Biochemist: The target is the SsrA-binding protein of Mycobacterium tuberculosis: MSKSSRGGRQIVASNRKARHNYSIIEVFEAGVALQGTEVKSLREGQASLADSFATIDDGEVWLRNAHIPEYRHGSWTNHEPRRNRKLLLHRRQIDTLVGKIREGNFALVPLSLYFAEGKVKVELALARGKQARDKRQDMARRDAQREVLRELGRRAKGMT

The starting minibinder is: DEDEDDEGLSEAERNARTYRRLTRLFLQLQALVREPEFDEDRAAELLTRLFTVADRAGDIAFFRLAFSLAREFLEMVERKRRQ

Structure prediction before any mutation:
């Protein structure tokens, strides 16, 4: 007998870094607009939420940088592994998120990607960073900024 | 670069404006990767603006968002380079 044939949740990926780096304020269950090859890859248990995040753009919520590998047996068309994906939330939920972001300094981070009732869902968190600002943090931010620009130069070398 | 100063705005309005500016900058960075010739100088300028907007907001959540956007952009550049 299955543990719960009606309510089983099969986790495909978890975002451990997000739970460590953020204080979770509120959690939402969102659908996600996927291509058929993406669903097939997820059924094989392949996905990563590392360094993923969500943004609001023109009233829609977008999942960025989540990785779903190409499906090995893809036919004519396969998906781009890190493409931007629209999250499916009730309009009321989106309005709530927009309002809360206006009222405070929040981030939207995915906590997990899972199957529920045969459908792919994202556990989306409204979250706040755990650390208050201080002088050490300002120095670390400036160092990180310099590293990003240096890395841009490395990765762009030879492209044109 | 078109934004006026934030004086007179409520905290909520400033936060929404900051969020919008960061996402708009990211979309411009994304568009650069799609161009046949990659404009590194423009990319560096946009990244610098991204961090400036986040730093001016003065909250670690915006810095973390900006850094995540920058890292995603760098991955896009790497994928293009390897093509």
């Amino acid at each position: 007998m299955s543990k719960s044939s009606r309510g089983g949740r099969q986790i495909v990926a978890s975002n451990r870094k997000a739970r460590h780096n953020y204080s979770i304020i509120e959690v939402f269950e969102a659908g996600v607009a996927l291509q058929g090859t993406e669903v097939k890859s997820l059924r094989e248990g392949q996905a990563s939420l590392a360094d993923s995040f969500a943004t609001i753009d023109d009233g829609e919520v977008w999942l960025r940088n989540a990785h779903i590998p190409e499906y090995r047996h893809g036919s004519w068309t396969n998906h781009e592994p890190r493409r931007n994906r629209k999250l499916l939330l009730h309009r009321r939920q989106i309005d709530t998120l927009v309002g809360k972001i206006r009222e405070g300094n929040f981030a939207l981070v995915p906590l997990s990607l899972y199957f529920a009732e045969g459908k792919v869902k994202v556990e989306l968190a409204l979250a706040r960073g755990k650390q208050a600002r201080d002088k050490r943090q300002d120095m670390a931010r400036r160092d990180a900024q310099r590293e990003v620009l240096r890395e841009l130069g490395r990765r762009a070398k030879g492209m044109t | 670069d078109e934004d006026e100063d934030d004086e007179g705005l409520s905290e909520a309005e400033r936060n929404a404006r900051t969020y919008r500016r960061l996402t708009r900058l990211f979309l411009q960075l994304q568009a650069l990767v799609r161009e046949p010739e990659f404009d590194e100088d423009r990319a560096a300028e946009l990244l610098t603006r991204l961090f400036t907007v986040a730093d001016r907001a003065g909250d670690i959540a915006f810095f973390r968002l900006a850094f995540s956007l920058a890292r995603e952009f760098l991955e896009m550049v790497e994928r293009k380079r390897r093509q």

Structural biologist: All structures and outcomes here are computed, with each effect inferred by comparing predicted interfaces, and nothing is measured.

Biochemist: Is E37D+L47E+F51M+R81W an improvement over the starting binder?

Structural biologist: No, it's a predicted step backward. Neither sequence docks convincingly, so contacts can't explain why. The starting binder remains the parent.

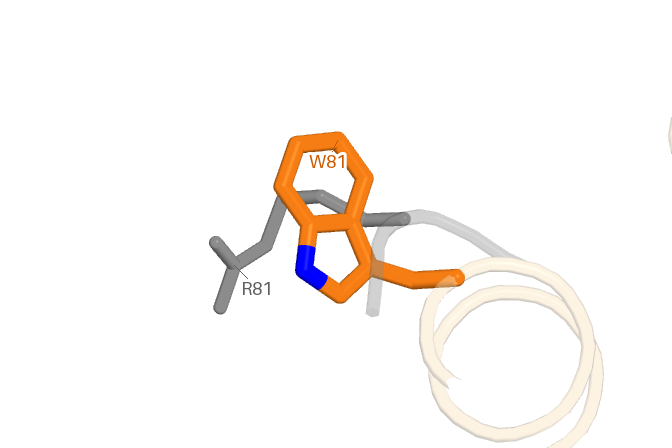
R81W, with no target residue near enough to draw; close-ups show old side chains in gray, new ones in orange and target residues in blue. Dashes in these pictures mark polar contacts in a single prediction; the description keeps to bonds found in a majority of the models.

Biochemist: A12L+A61M+F63Y+L69R: keep or toss?

Structural biologist: Keep; predicted binding improves greatly, making this the parent. A credible pose emerges, with L12 in helix 2 against target I56, V98, I101 and R102. In helix 4, M61 meets target F53, Y63 hydrogen-bonds to the backbone of target R141, and R69 sits near like-charged target R82. Larger hydrophobic side chains plausibly supply anchors, though no single replacement can be credited.

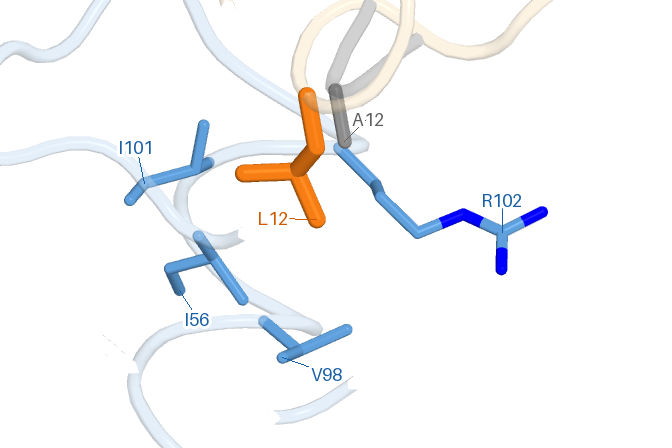
A12L with target I56, V98, I101 and R102.

Biochemist: Which should bind more tightly, Y19M+D55N+F67M or the parent?

Structural biologist: The variant, by a large predicted margin, so it becomes the parent. M19 retains tyrosine's packing on target F53 and R64, while the hydrogen bond to target N84 passes to binder T23. N55, in helix 3, keeps its bond to target Q145 and adds contact with R142. M67 covers the same patch as phenylalanine, target A144, Q145 and V148. Binder E13 also gains a salt bridge to target R102. Flexible methionines may let the surfaces settle together.

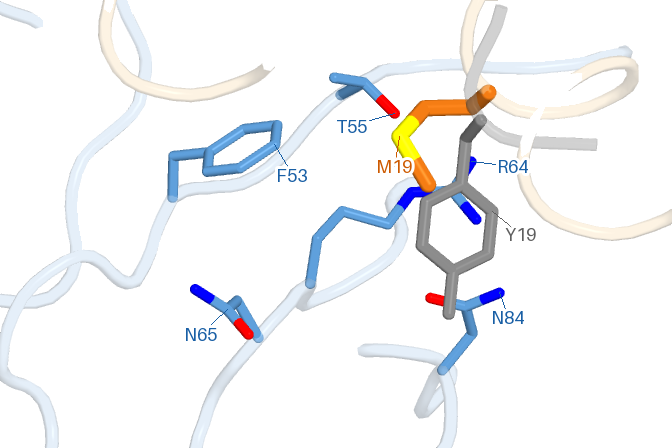
Y19M with target F53, T55, R64, N65 and N84.

Biochemist: Is M19I+E40D+I60A a gain or a loss?

Structural biologist: A predicted loss. I19 adds target T55 to its contacts and D40 still meets target A156, but A60 scarcely reaches target R141, where isoleucine packed. Binder T23 also loses its hydrogen bond. Those losses may outweigh the added contact.

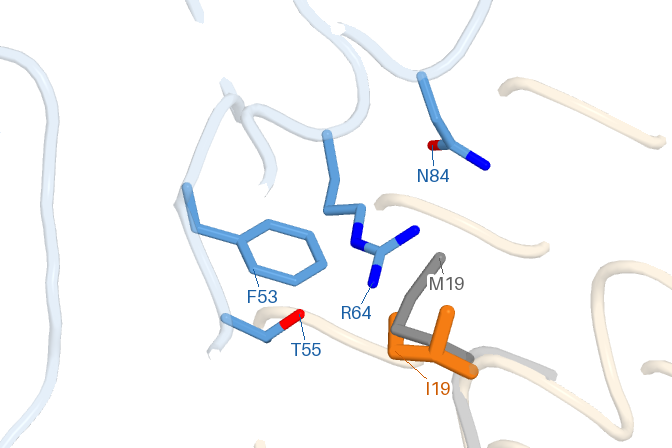
M19I with target F53, T55, R64 and N84.

Biochemist: Would E13D+Q30F+L65I+E78T strengthen the grip?

Structural biologist: No, the predicted grip weakens sharply. D13 loses the bridge to target R102, probably because aspartate is shorter. F30 finds no steady partner, I65 preserves contact with target F53 and N65, and T78 trades packing on target R155 for a hydrogen bond.

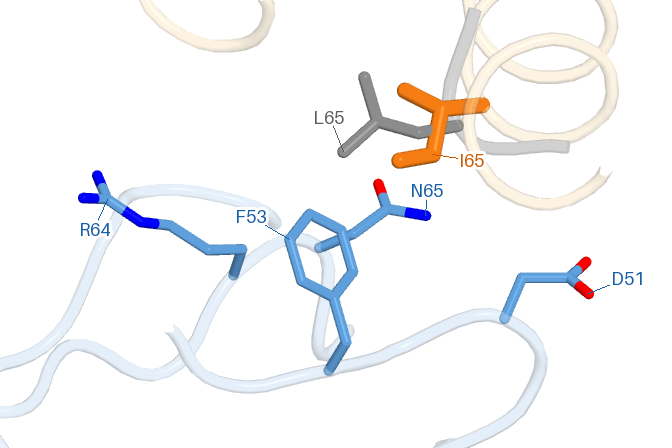
L65I with target D51, F53, R64 and N65.

Biochemist: Does N15Y+E40P+S68D+R69K improve on the parent?

Structural biologist: No, it's a long step backward in the prediction, and the pose shifts. D68 loses serine's contact with target R82. In this parent, R69 bridges to target E80 and packs on R82; lysine merely brings like charge near R82. Y15 only grazes the target, P40 keeps its contact, and binder E13 loses its bridge.

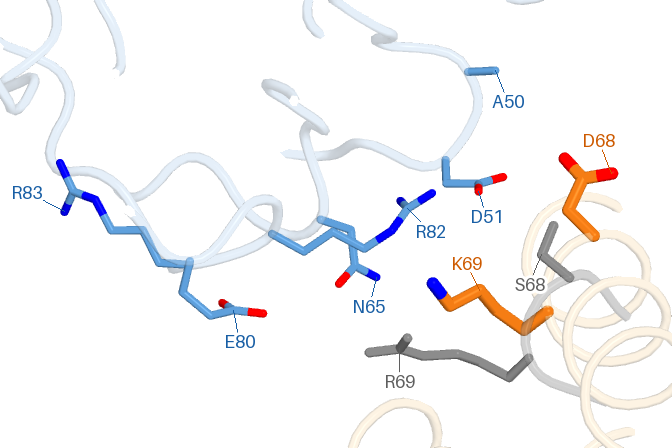
R69K and S68D with target N65, E80, R82 and R83.

Biochemist: Keep or toss L12I+I60T+Y63N+E78Q?

Structural biologist: Toss; predicted binding is far worse, with no reliable pose. The parent's I60 and Y63 both pack on target R141, so smaller polar residues may strip that cover, but the reshaped anchor at 12 and the lost charge at 78 could also contribute.

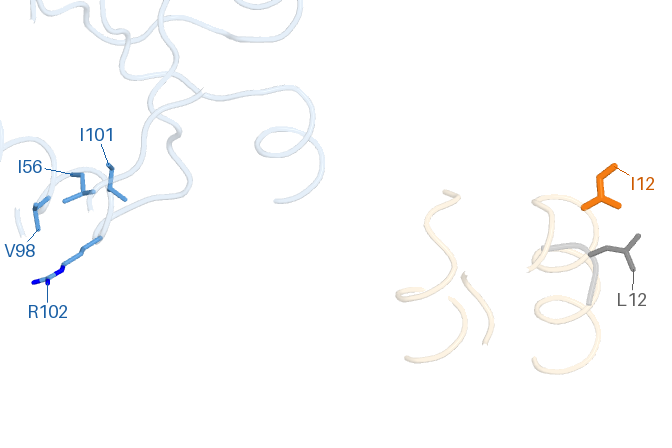
L12I with target I56, V98, I101 and R102.

Biochemist: Which is the tighter binder, F62A+R64K+K80E or the parent?

Structural biologist: The parent, by far, in the prediction. Three helix 4 contacts fade: A62 leaves target F53, K64 loses arginine's salt bridge to target D51, and E80 leaves target M159. Retaining positive charge at 64 appears insufficient here, perhaps because arginine's reach matters.

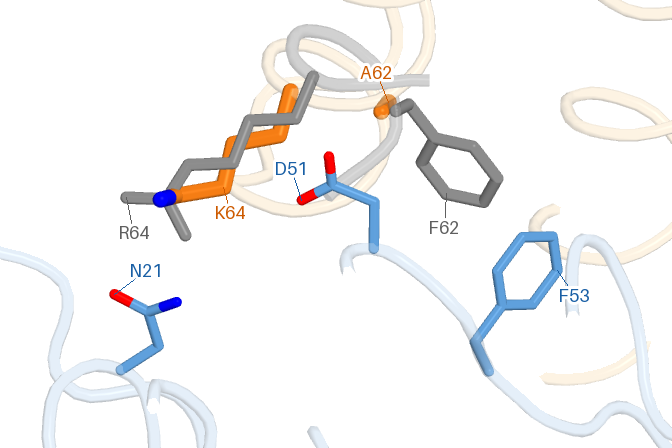
R64K and F62A with target N21, D51 and F53.

Biochemist: Gain or loss with E37S+E40R+F51Y+M67K?

Structural biologist: A large predicted loss. Loop position 37 stays out of contact, R40 adds a backbone hydrogen bond to target A156, and Y51 packs as phenylalanine does. But K67 abandons target A144, Q145 and V148, a largely nonpolar patch that probably disfavors charge. Binder N55 loses its hydrogen bond too.

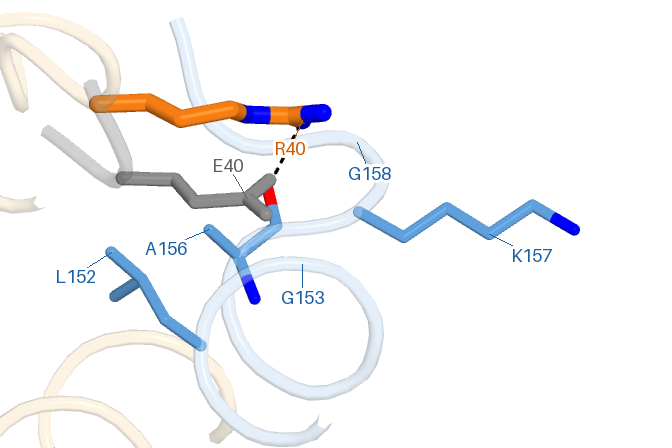
E40R with target L152, G153, A156, K157 and G158.

Biochemist: Would N15D+F26H tighten the hold?

Structural biologist: No, the modelled hold is much weaker. These helix 2 positions only brush target T55 and E80 in the parent, and both replacements lose steady contact. That hardly explains the drop, though binder R69 also loses its bridge to target E80, suggesting an indirect effect.

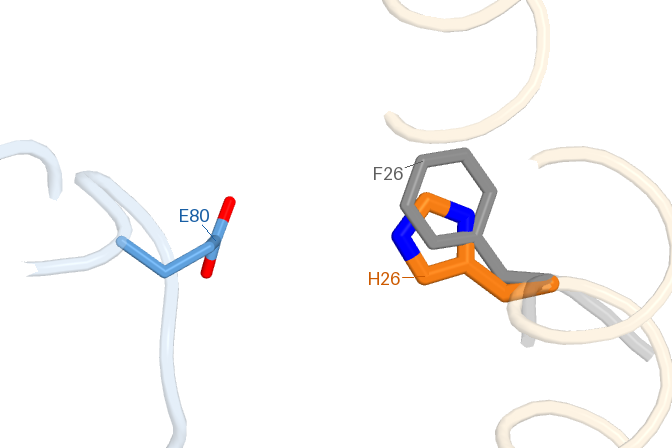
F26H with target E80.

Biochemist: Is N15F+F51M+N55F+F73M an improvement?

Structural biologist: No, it's predicted to be far worse, without a trustworthy pose. Phenylalanine at 55 cannot make asparagine's hydrogen bond to target Q145, and M51 removes the ring lying on target Q145 and V148. Positions 15 and 73 have only glancing contacts in the parent. The cause remains unresolved.

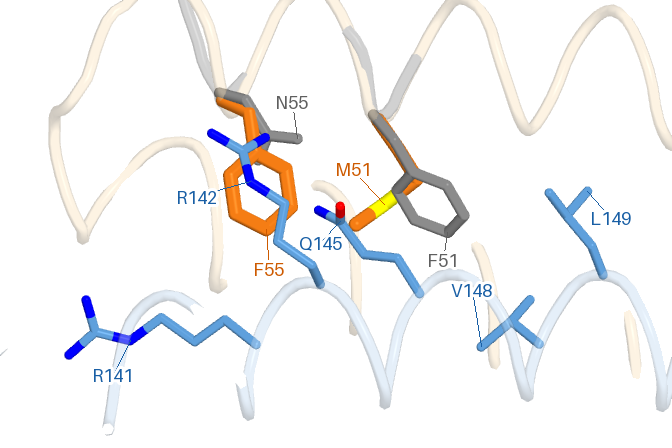
N55F and F51M with target R141, R142, Q145, V148 and L149.

Biochemist: And E11Q+K80L, keep or toss?

Structural biologist: Keep; predicted binding improves, and this is the new parent. Q11 gives up faint contact with target G104, N105 and F106, while L80 packs on target M159 as lysine did. Leucine may suit that methionine better, but the contacts don't reveal which replacement helps.

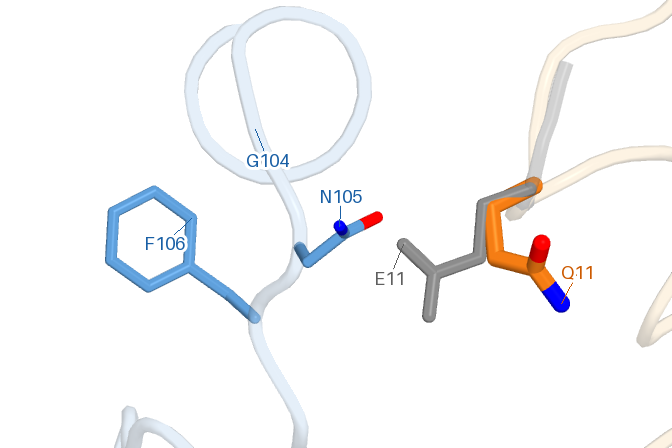
E11Q with target G104, N105 and F106.

Biochemist: Compare F51L+E78W+L80M with the parent: which binds better?

Structural biologist: The parent is expected to. L51 keeps target Q145 but no longer reaches V148, W78 packs on target R155 without glutamate's salt bridge, and M80 leaves target M159. New polar contacts elsewhere apparently don't compensate.

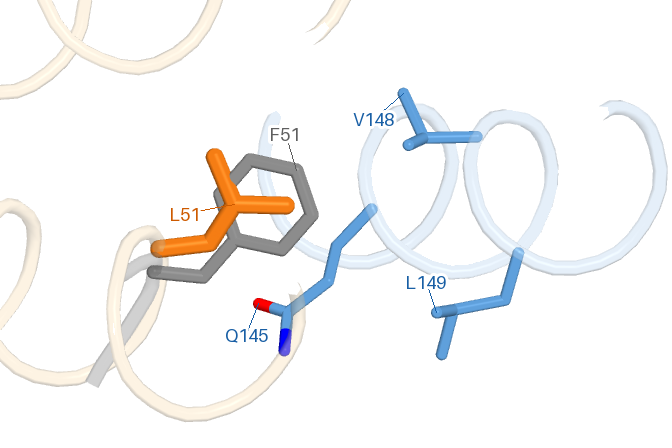
F51L with target Q145, V148 and L149.

Biochemist: Does L12R+E13K+L74M count as a gain or a loss?

Structural biologist: A heavy predicted loss. R12 retains target I56 but loses V98 and I101, and K13 cannot pair with target R102. Positive charges probably suit neither that hydrophobic patch nor its neighboring arginine. M74 preserves leucine's contacts with target V148, E151, L152 and R155.

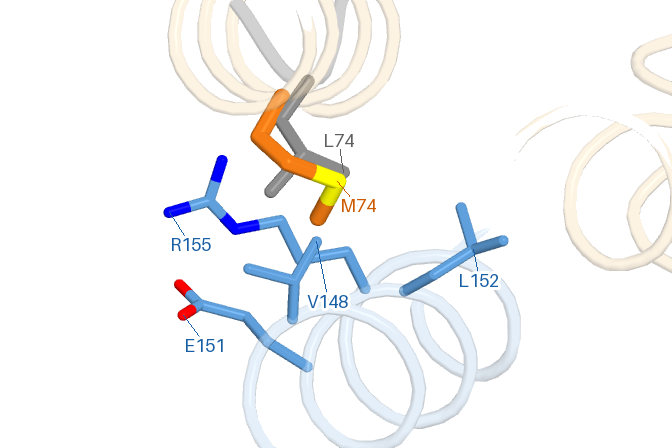
L74M with target V148, E151, L152 and R155.

Biochemist: Would L12Y+E13D+F26Y+F51N strengthen binding?

Structural biologist: No, predicted binding falls steeply and the pose becomes uncertain. Tyrosine may crowd the site at 12, D13 shortens the partner of target R102, and N51 removes aromatic cover from target V148. Y26 alters a marginal contact. None is tested alone.

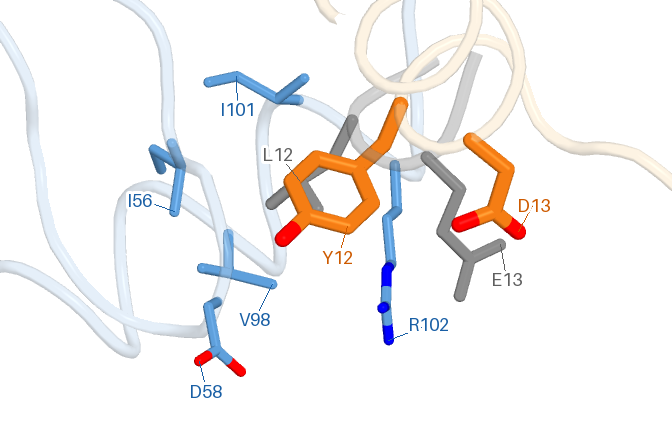
L12Y and E13D with target I56, D58, V98, I101 and R102.

Biochemist: Is L12V+E75R better than the parent?

Structural biologist: No, it's a major predicted setback. The shorter V12 keeps target I56 and I101 but misses V98. R75 replaces a salt bridge to target R155 with a likely repulsion, and binder E72 loses its bridge to target R82.

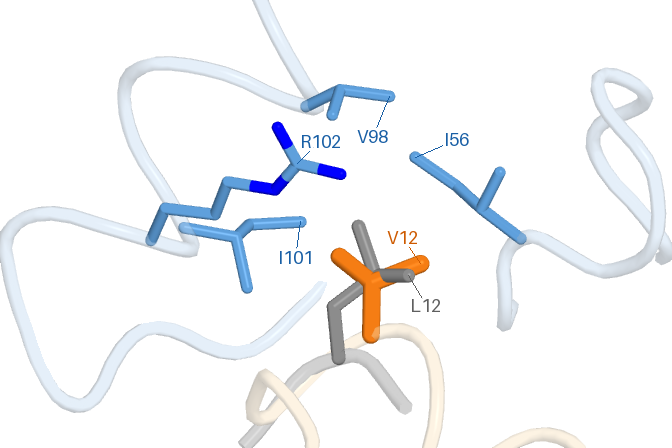
L12V with target I56, V98, I101 and R102.

Biochemist: M61W+Y63H+R69H: keep or toss?

Structural biologist: Toss; computed binding worsens greatly. W61 loses methionine's packing on target D51, S52 and F53, perhaps through bulk, and H69 loses arginine's hold on target R82. H63 keeps its packing and gains a hydrogen bond to target Q145, seemingly too little to compensate.

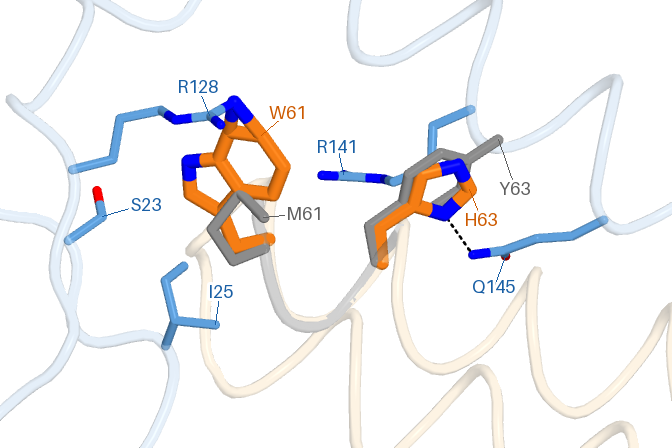
Y63H and M61W with target S23, I25, R128, R141 and Q145.

Biochemist: Which should hold tighter, M19E+F38L+F51T or the parent?

Structural biologist: The parent, by a wide predicted margin; the variant has no dependable pose. E19 would put charge beside target F53. L38 shrinks the loop residue covering target L152, A156 and M159, and T51 shrinks the one over target V148. Lost hydrophobic packing is a plausible cause.

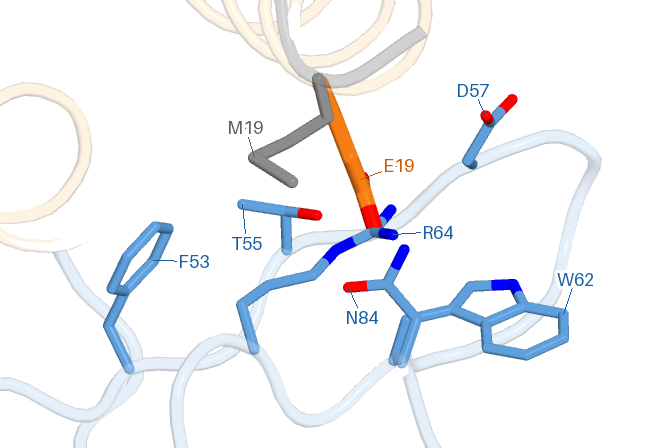
M19E with target F53, T55, D57, W62, R64 and N84.

Biochemist: Which design is best overall?

Structural biologist: The one carrying A12L+A61M+F63Y+L69R, Y19M+D55N+F67M and E11Q+K80L. It has a confident modelled interface and is predicted to bind far better than the start: DEDEDDEGLSQLERNARTMRRLTRLFLQLQALVREPEFDEDRAAELLTRLFTVANRAGDIMFYRLAMSRAREFLEMVERLRRQ

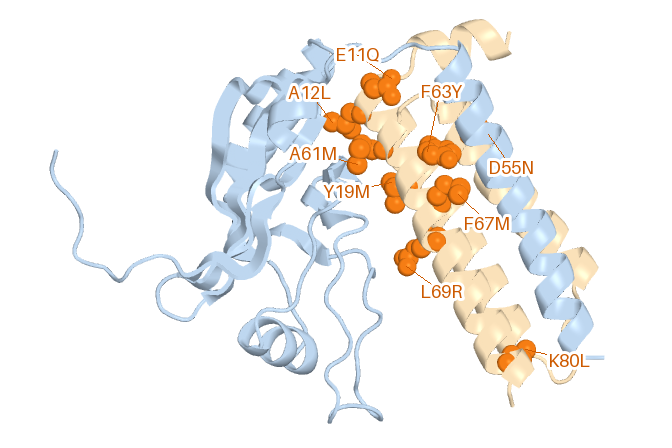
The final complex, with the target pale blue, the binder pale orange and side chains that differ from the start as orange spheres.

Biochemist: What does this target want from a binder?

Structural biologist: The predictions favor hydrophobic cover in three places, though grouped replacements leave individual preferences tentative. Binder L12 fits target I56, V98 and I101. Binder M19, M61, F62 and L65 surround target F53. Binder F38, F51, I60, Y63, M67, L74 and L80 line the target helix running from R141 to M159.

Around these, they favor matched polar partners: binder E13 for target R102, binder R64 for target D51, binder N55 for target Q145, binder R69 and E72 for target R82, and binder E75 and E78 for target R155. They disfavor shrinking the hydrophobic anchors, putting charge on nonpolar patches, and shortening or reversing the side chains that form salt bridges.